Antibody Fv substitutions against HU-beta

The target was the DNA-binding protein HU-beta from Bacteroides: MNKKEFVSNVAAAGGMSVKESETAVNAVLKAITEAMHREEKILIPGFGSFAVKERPARNGHNPHTGGSMRIPAKKVVRFVPGTGLEIGREPAGKNNGTNK

The starting heavy and light chains, each numbered sequentially, were: VH: EVQLVESGGGLVQPGGSLRLSCAASGYTFTNYIMNWVRQAPGKGLEWVGMIGPLLDAARYNQKFKDRFTISVDKSKNTLYLQMNSLRAEDTAVYYCARTDFLDLSEYMAYWGQGTLVTVSS VL: DIQMTQSPSSLSASVGDRVTITCRASKTIDSYLAWYQQKPGKAPKLLIYSASTLQSGVPSRFSGSGSGTDFTLTISSLQPEDFATYYCQQYESIPYTFGQGTKVEIK

All structures and outcomes were computed rather than measured, with the effect of each change deduced from how a structure-predicting model rated the interface.

1. The first variant was heavy p.Asn31Thr + light p.Glu92Ile. Heavy Asn31 grazed target Ala12, while light Glu92 packed against target Lys19 and formed a salt bridge with it. The variant scored about level with the starting design, which was retained. Thr31 still grazed Ala12, and Ile92 kept the packing without the charge pair, suggesting that this salt bridge was dispensable here.

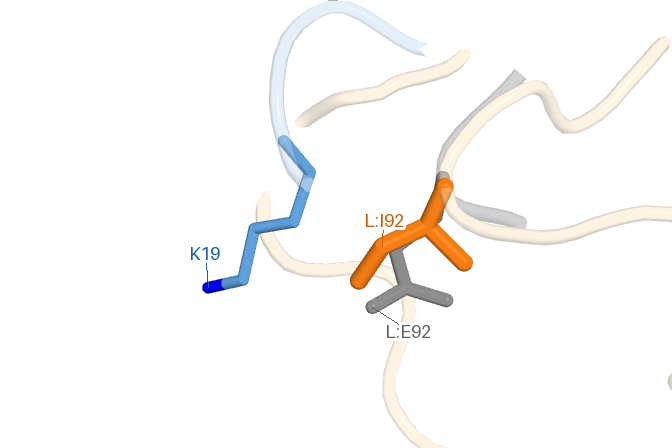
Light p.Glu92Ile beside target Lys19, with the old side chain gray, the new one orange and the target blue. In every panel, a dashed line is a polar contact in that particular model; the text counts only contacts that most of the models share.

2. In heavy p.Asp103Arg + p.Glu106Ile, both substitutions fell in CDR-H3. Asp103 had lightly touched target Lys4, and Glu106 had packed against target Val18 and hydrogen-bonded to its backbone. This variant scored far below the starting design and could not be placed reliably on the target. Isoleucine's side chain cannot hydrogen-bond, and arginine may have repelled Lys4; either could have contributed.

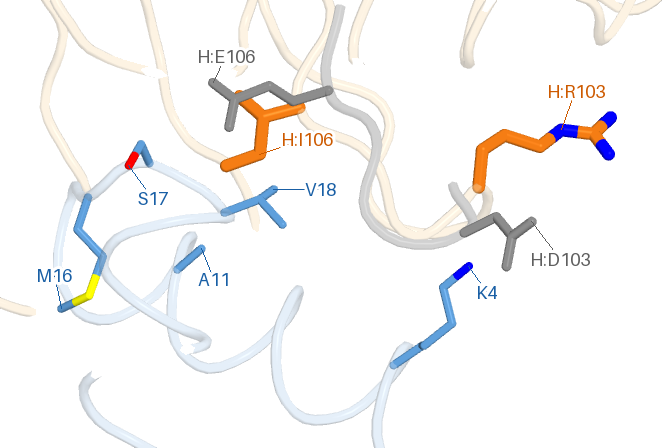
Heavy p.Asp103Arg + p.Glu106Ile with target Lys4, Ala11 and Met16 to Val18.

3. Heavy p.Asn31Asp + p.Leu55Ile altered Asn31, at the edge of target Ala12, and CDR-H2 Leu55, which rested on target Ala13. The pair scored below the starting design. Asp31 still skimmed Ala12, and Ile55 reached target Gly14 as well as Ala13, so lost contacts did not explain the drop.

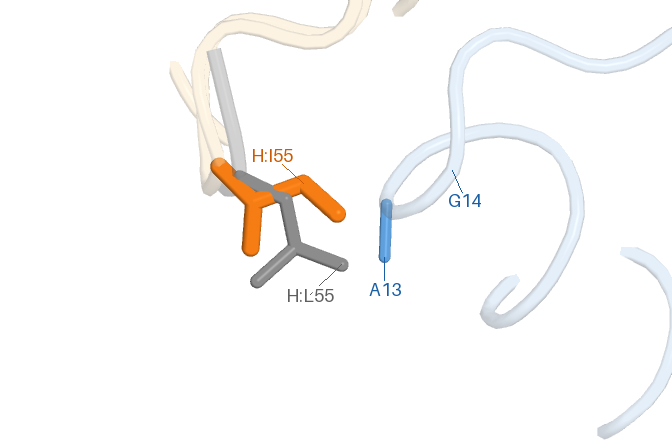
Heavy p.Leu55Ile beside target Ala13 and Gly14.

4. Next came heavy p.Leu55Thr + light p.Glu92Tyr, replacing the leucine on target Ala13 and the glutamate paired with target Lys19. The result again scored below the starting design. Thr55 packed on Ala13 and hydrogen-bonded to its backbone, while Tyr92 kept only the packing on Lys19. Heavy Arg59 also lost its hydrogen bond to the backbone of target Gly15. Isoleucine and threonine both branch close to the main chain, which might suit position 55 poorly, though neither was tested alone.

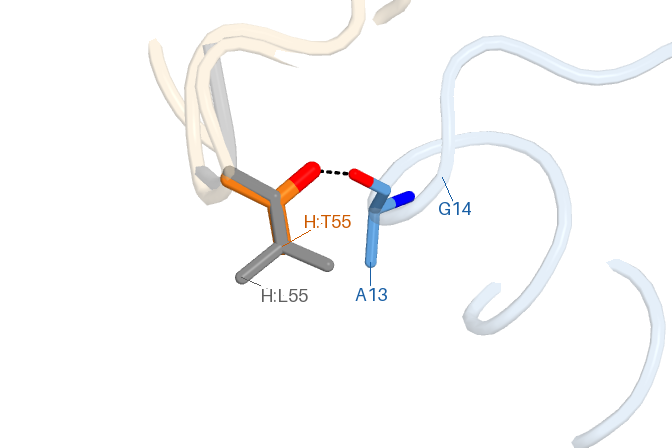
Heavy p.Leu55Thr beside target Ala13 and Gly14.

5. Heavy p.Gly52Val + p.Arg59Ala changed CDR-H2. Gly52 lay just against target Ala12, Ala13 and Gly15, where a helix gave way to a loop. Arg59 hydrogen-bonded to the Gly15 backbone and formed a salt bridge with target Glu20. Scoring far below the starting design, the variant had no dependable binding pose. Valine may have crowded the helix end, and alanine could supply neither of arginine's polar interactions.

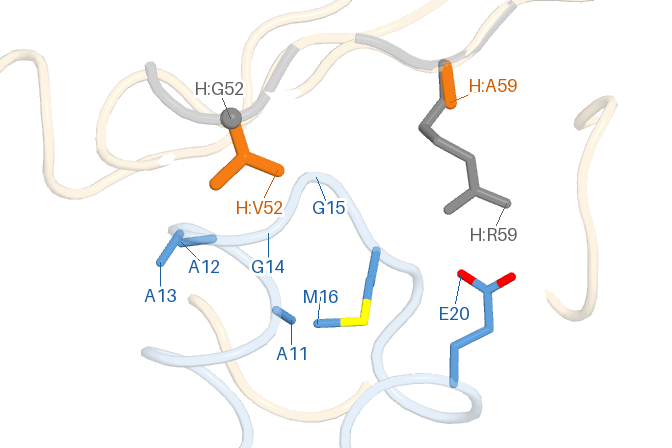
Heavy p.Gly52Val + p.Arg59Ala overlaid on the earlier pose, with target Ala11 to Met16 and Glu20.

6. Heavy p.Gly52Ala + p.Phe101Gln combined a smaller addition at that glycine with replacement of the CDR-H3 ring lying across target Ser8, Ala11, Ala12 and Val18. It scored far below the starting design, and its placement was uncertain. Polar glutamine was probably a poor cover for this largely nonpolar patch, although even a methyl group at position 52 might have been too much.

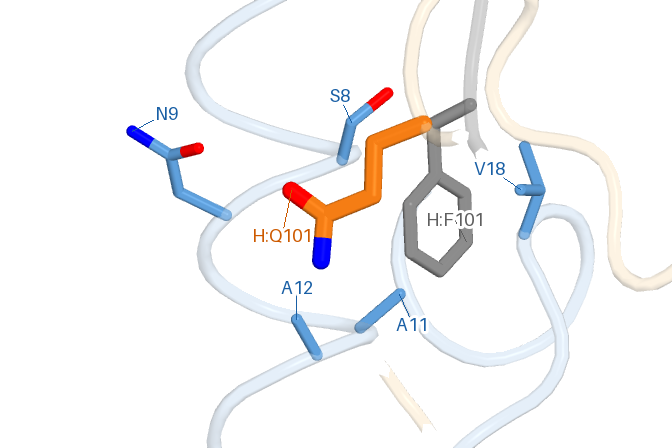
Heavy p.Phe101Gln superimposed on the earlier pose, with target Ser8, Asn9, Ala11, Ala12 and Val18.

7. With heavy p.Phe101Gly + p.Glu106Asp, the variant changed the same ring and the glutamate bonded to the backbone of target Val18. It too scored far below the starting design, with no trustworthy complex. Glycine presumably left the nonpolar patch uncovered, and aspartate, although still acidic, may have been too short to reach the backbone.

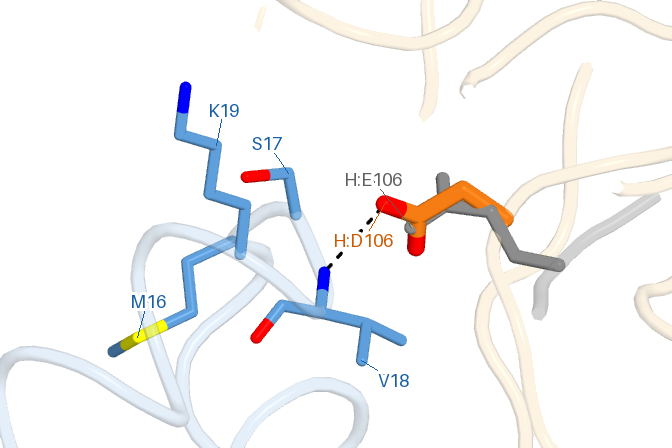
Heavy p.Glu106Asp near target Met16 to Lys19.

8. Light p.Tyr91Leu + p.Glu92Asp altered neighbours in CDR-L3. Tyr91 only brushed target Ser17, whereas Glu92 made both packing and ionic contact with target Lys19. This variant scored above the starting design and became the best design so far, carrying both substitutions forward. Leu91 had no consistent target contact, and Asp92 kept the salt bridge without the packing. A shorter acid or a resettled loop might have helped, but the contacts showed no clear cause.

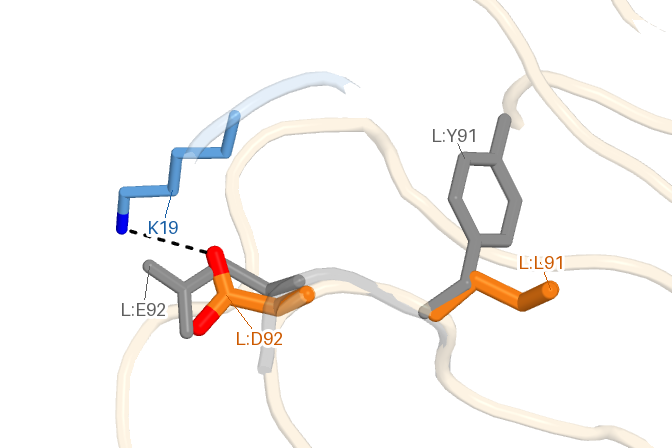
Light p.Tyr91Leu + p.Glu92Asp with target Lys19.

9. Heavy p.Gly52Glu + light p.Tyr32Val replaced the glycine facing the target's helix end and a CDR-L1 tyrosine resting on target Lys19. The combination scored far below the best design so far and yielded no reliable pose. Glutamate probably brought bulk and charge into a tight space, while valine offered less surface to the lysine.

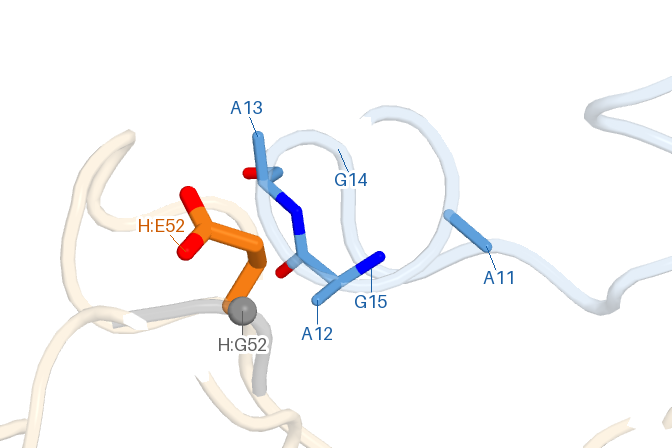
Heavy p.Gly52Glu laid over the earlier pose, with target Ala11 to Gly15.

10. In heavy p.Ile33Val + p.Arg59Gly, the old CDR-H1 isoleucine had covered target Ala11, Ala12 and Gly15, and the arginine had engaged target Gly15 and Glu20. The variant scored far below the best design so far. Val33 packed only on Ala12 and Gly59 made no lasting contact, although light Asp92 gained packing on target Lys19. Losing both of arginine's polar links was a plausible cause, not separated from the trimming at position 33.

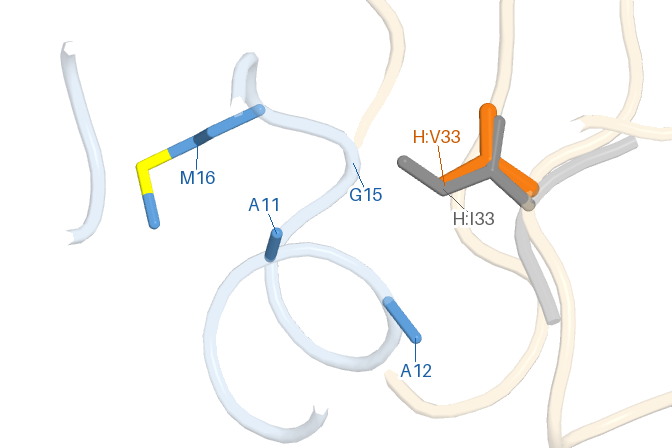
Heavy p.Ile33Val with target Ala11, Ala12, Gly15 and Met16.

11. Heavy p.Ile33Arg + p.Leu55Phe enlarged that isoleucine and the leucine on target Ala13. The enlarged variant scored far below the best design so far, and its position on the target was unresolved. A charged arginine probably suited the alanine-rich surface poorly, and the phenylalanine ring may have added crowding.

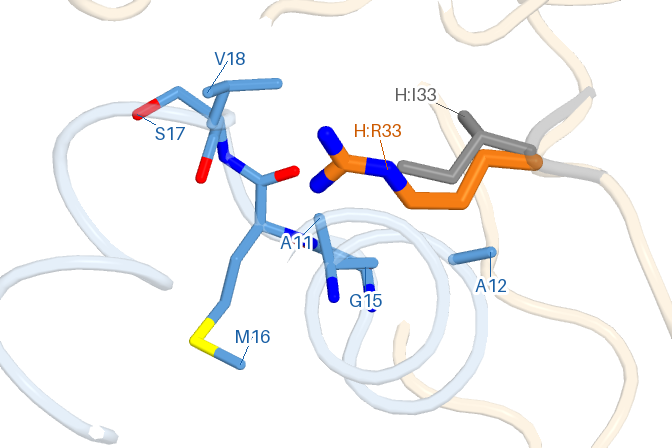
Heavy p.Ile33Arg overlaid on the earlier pose, with target Ala11, Ala12 and Gly15 to Val18.

12. Light p.Tyr32Arg + p.Tyr96Phe replaced the tyrosine on target Lys19 and a CDR-L3 tyrosine that by then only skimmed target Met16 and Ser17. It scored above the best design so far and took its place, with both substitutions kept. Phe96 packed on Ser17, while Arg32 and light Asp92 both packed on Lys19. Closer packing may have outweighed the repulsion expected between Arg32 and the nearby lysine, though neither substitution could be credited alone.

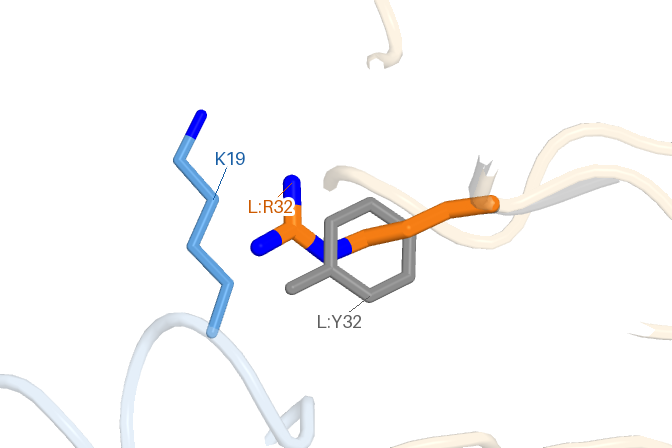
Light p.Tyr32Arg beside target Lys19.

13. Heavy p.Phe101Tyr + light p.Arg32Tyr added a hydroxyl to the ring on target Ser8, Ala11, Ala12 and Val18, and reverted the arginine beside target Lys19. This scored below the best design so far. Tyr32 packed on Lys19 without the like-charge pairing, but Tyr101 lost Ala12. Heavy Ile33 also lost target Ala11, and heavy Asp103 lost a salt bridge it had by then formed with target Lys4. These small losses may have added up.

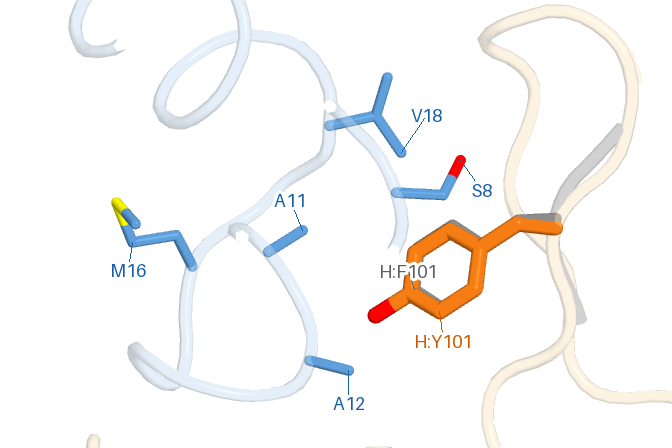
Heavy p.Phe101Tyr with target Ser8, Ala11, Ala12, Met16 and Val18.

14. Heavy p.Phe101Tyr + p.Asp103Gly paired the same ring substitution with removal of the acid bridged to target Lys4. The variant scored roughly even with the best design so far, which stayed in place. Tyr101 packed on target Ser8, Ala12 and Val18, and the Gly103 backbone hydrogen-bonded to Ser8. Heavy Ile33 lost target Ala11, and heavy Glu106 lost packing on target Ser17. The Lys4 bridge thus seemed optional, perhaps offset by the new hydrogen bond.

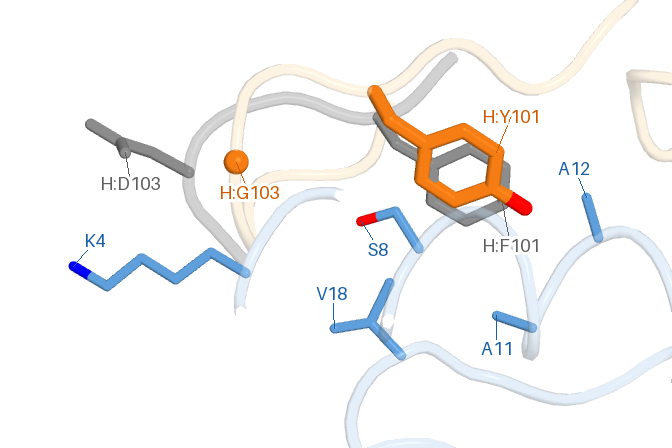
Heavy p.Phe101Tyr + p.Asp103Gly with target Lys4, Ser8, Ala11, Ala12 and Val18.

15. Heavy p.Ile33Ala + p.Phe101Tyr changed two residues that shared target Ala11 and Ala12. It scored about the same as the best design so far and was not adopted. Ala33 merely grazed Ala12, but Tyr101 kept all of phenylalanine's partners. Heavy Met50 shifted from target Met16 to Gly15, light Ile94 picked up Met16, and heavy Leu55 formed a backbone-to-backbone hydrogen bond with target Ala13. This repacking may have compensated. The apparent tolerance of Ala33 and Tyr101 pointed tentatively to heavy Arg59 removal in variant 10, and the light-chain reversion in variant 13, as the costlier changes.

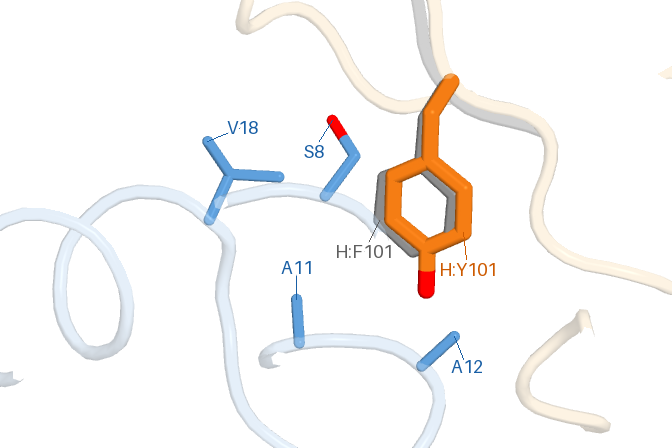
Heavy p.Phe101Tyr with target Ser8, Ala11, Ala12 and Val18.

16. Heavy p.Tyr32Pro + p.Ser105Leu replaced residues that lightly touched target Ala12 and Val18, respectively. The pair scored below the best design so far. Neither new residue held a contact. Heavy Asp103 exchanged its salt bridge with target Lys4 for packing, gained a backbone hydrogen bond to target Ser8 and approached the like-charged target Glu5. Heavy Ile33 lost target Ala11, and heavy Glu106 lost target Ser17. Such scattered effects suggested altered loop shapes, possibly from proline's rigid backbone.

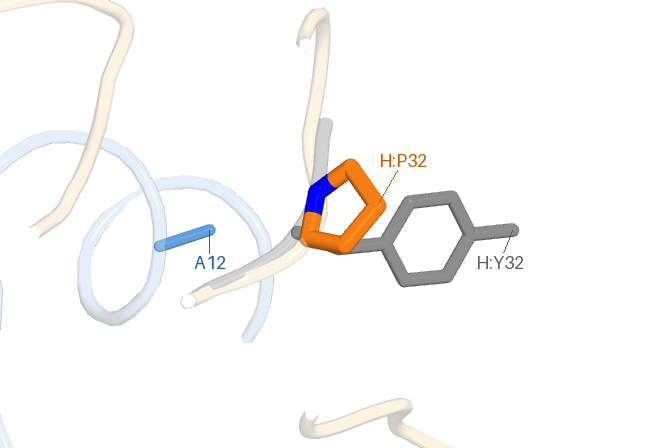
Heavy p.Tyr32Pro near target Ala12.

17. Heavy p.Leu104Phe + light p.Asp92Ala replaced the CDR-H3 leucine on target Lys4, Val7 and Val18, and the aspartate paired with target Lys19. The variant scored far below the best design so far. Phe104 kept those partners and added target Glu22, but Ala92 only grazed target Ser17 and Lys19. Light Arg32 left Lys19, and heavy Ile33 lost target Ala11. The ring may have displaced the target, or the acid may have mattered more with Arg32 present than in variant 1.

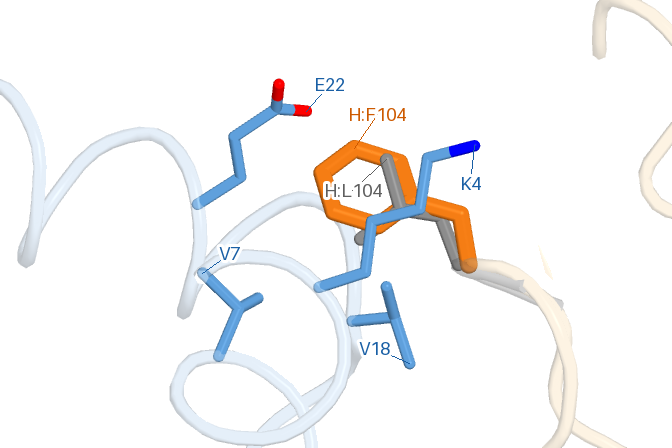
Heavy p.Leu104Phe with target Lys4, Val7, Val18 and Glu22.

18. Heavy p.Gly52Phe + light p.Asp92Asn put a ring where glycine had skimmed target Ala12, Ala13 and Gly15, and neutralized the partner of target Lys19. It scored far below the best design so far, without a credible pose. Every replacement of Gly52 had ended this way, suggesting no room for a side chain, although each came with another substitution.

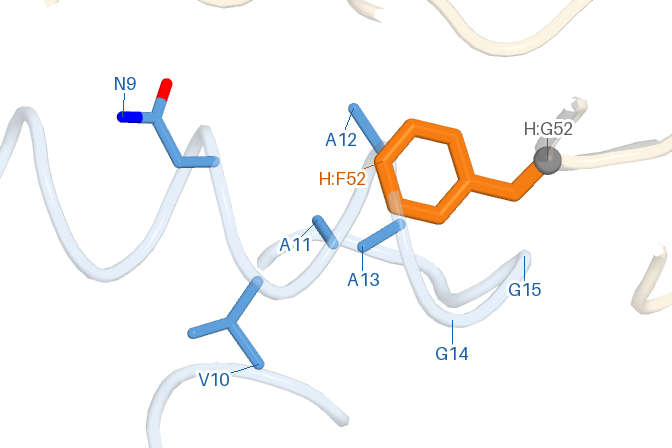
Heavy p.Gly52Phe superimposed on the earlier pose, with target Asn9 to Gly15.

The overall best was variant 12, which scored above the start and had a moderately confident predicted interface. It carried light p.Tyr32Arg + p.Tyr91Leu + p.Glu92Asp + p.Tyr96Phe, with the heavy chain unchanged: VH: EVQLVESGGGLVQPGGSLRLSCAASGYTFTNYIMNWVRQAPGKGLEWVGMIGPLLDAARYNQKFKDRFTISVDKSKNTLYLQMNSLRAEDTAVYYCARTDFLDLSEYMAYWGQGTLVTVSS VL: DIQMTQSPSSLSASVGDRVTITCRASKTIDSRLAWYQQKPGKAPKLLIYSASTLQSGVPSRFSGSGSGTDFTLTISSLQPEDFATYYCQQLDSIPFTFGQGTKVEIK

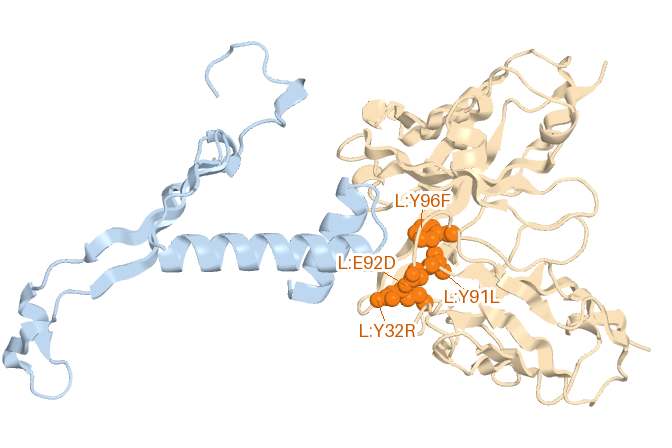
The final complex, with the target pale blue, the binder pale orange and side chains differing from the start as orange spheres.

The predictions favored a binder that fitted closely over the target's alanine-rich helix end and engaged the adjoining backbone. On the heavy chain, that meant an aromatic ring at 101, leucine at 55 and 104, and glycine at 52. Arg59 addressed target Gly15 and Glu20, while Glu106 reached the backbone of target Val18. Heavy position 33 appeared to accept isoleucine or alanine, and 103 aspartate or glycine.

On the light chain, the predictions favored Arg32 and Asp92 around target Lys19, together with Leu91 and with Phe96 against target Ser17. They argued against any side chain at heavy 52, arginine at heavy 33, loss of the ring at heavy 101, and shortening heavy Arg59 or Glu106. Because substitutions always came in pairs, each preference remained an inference.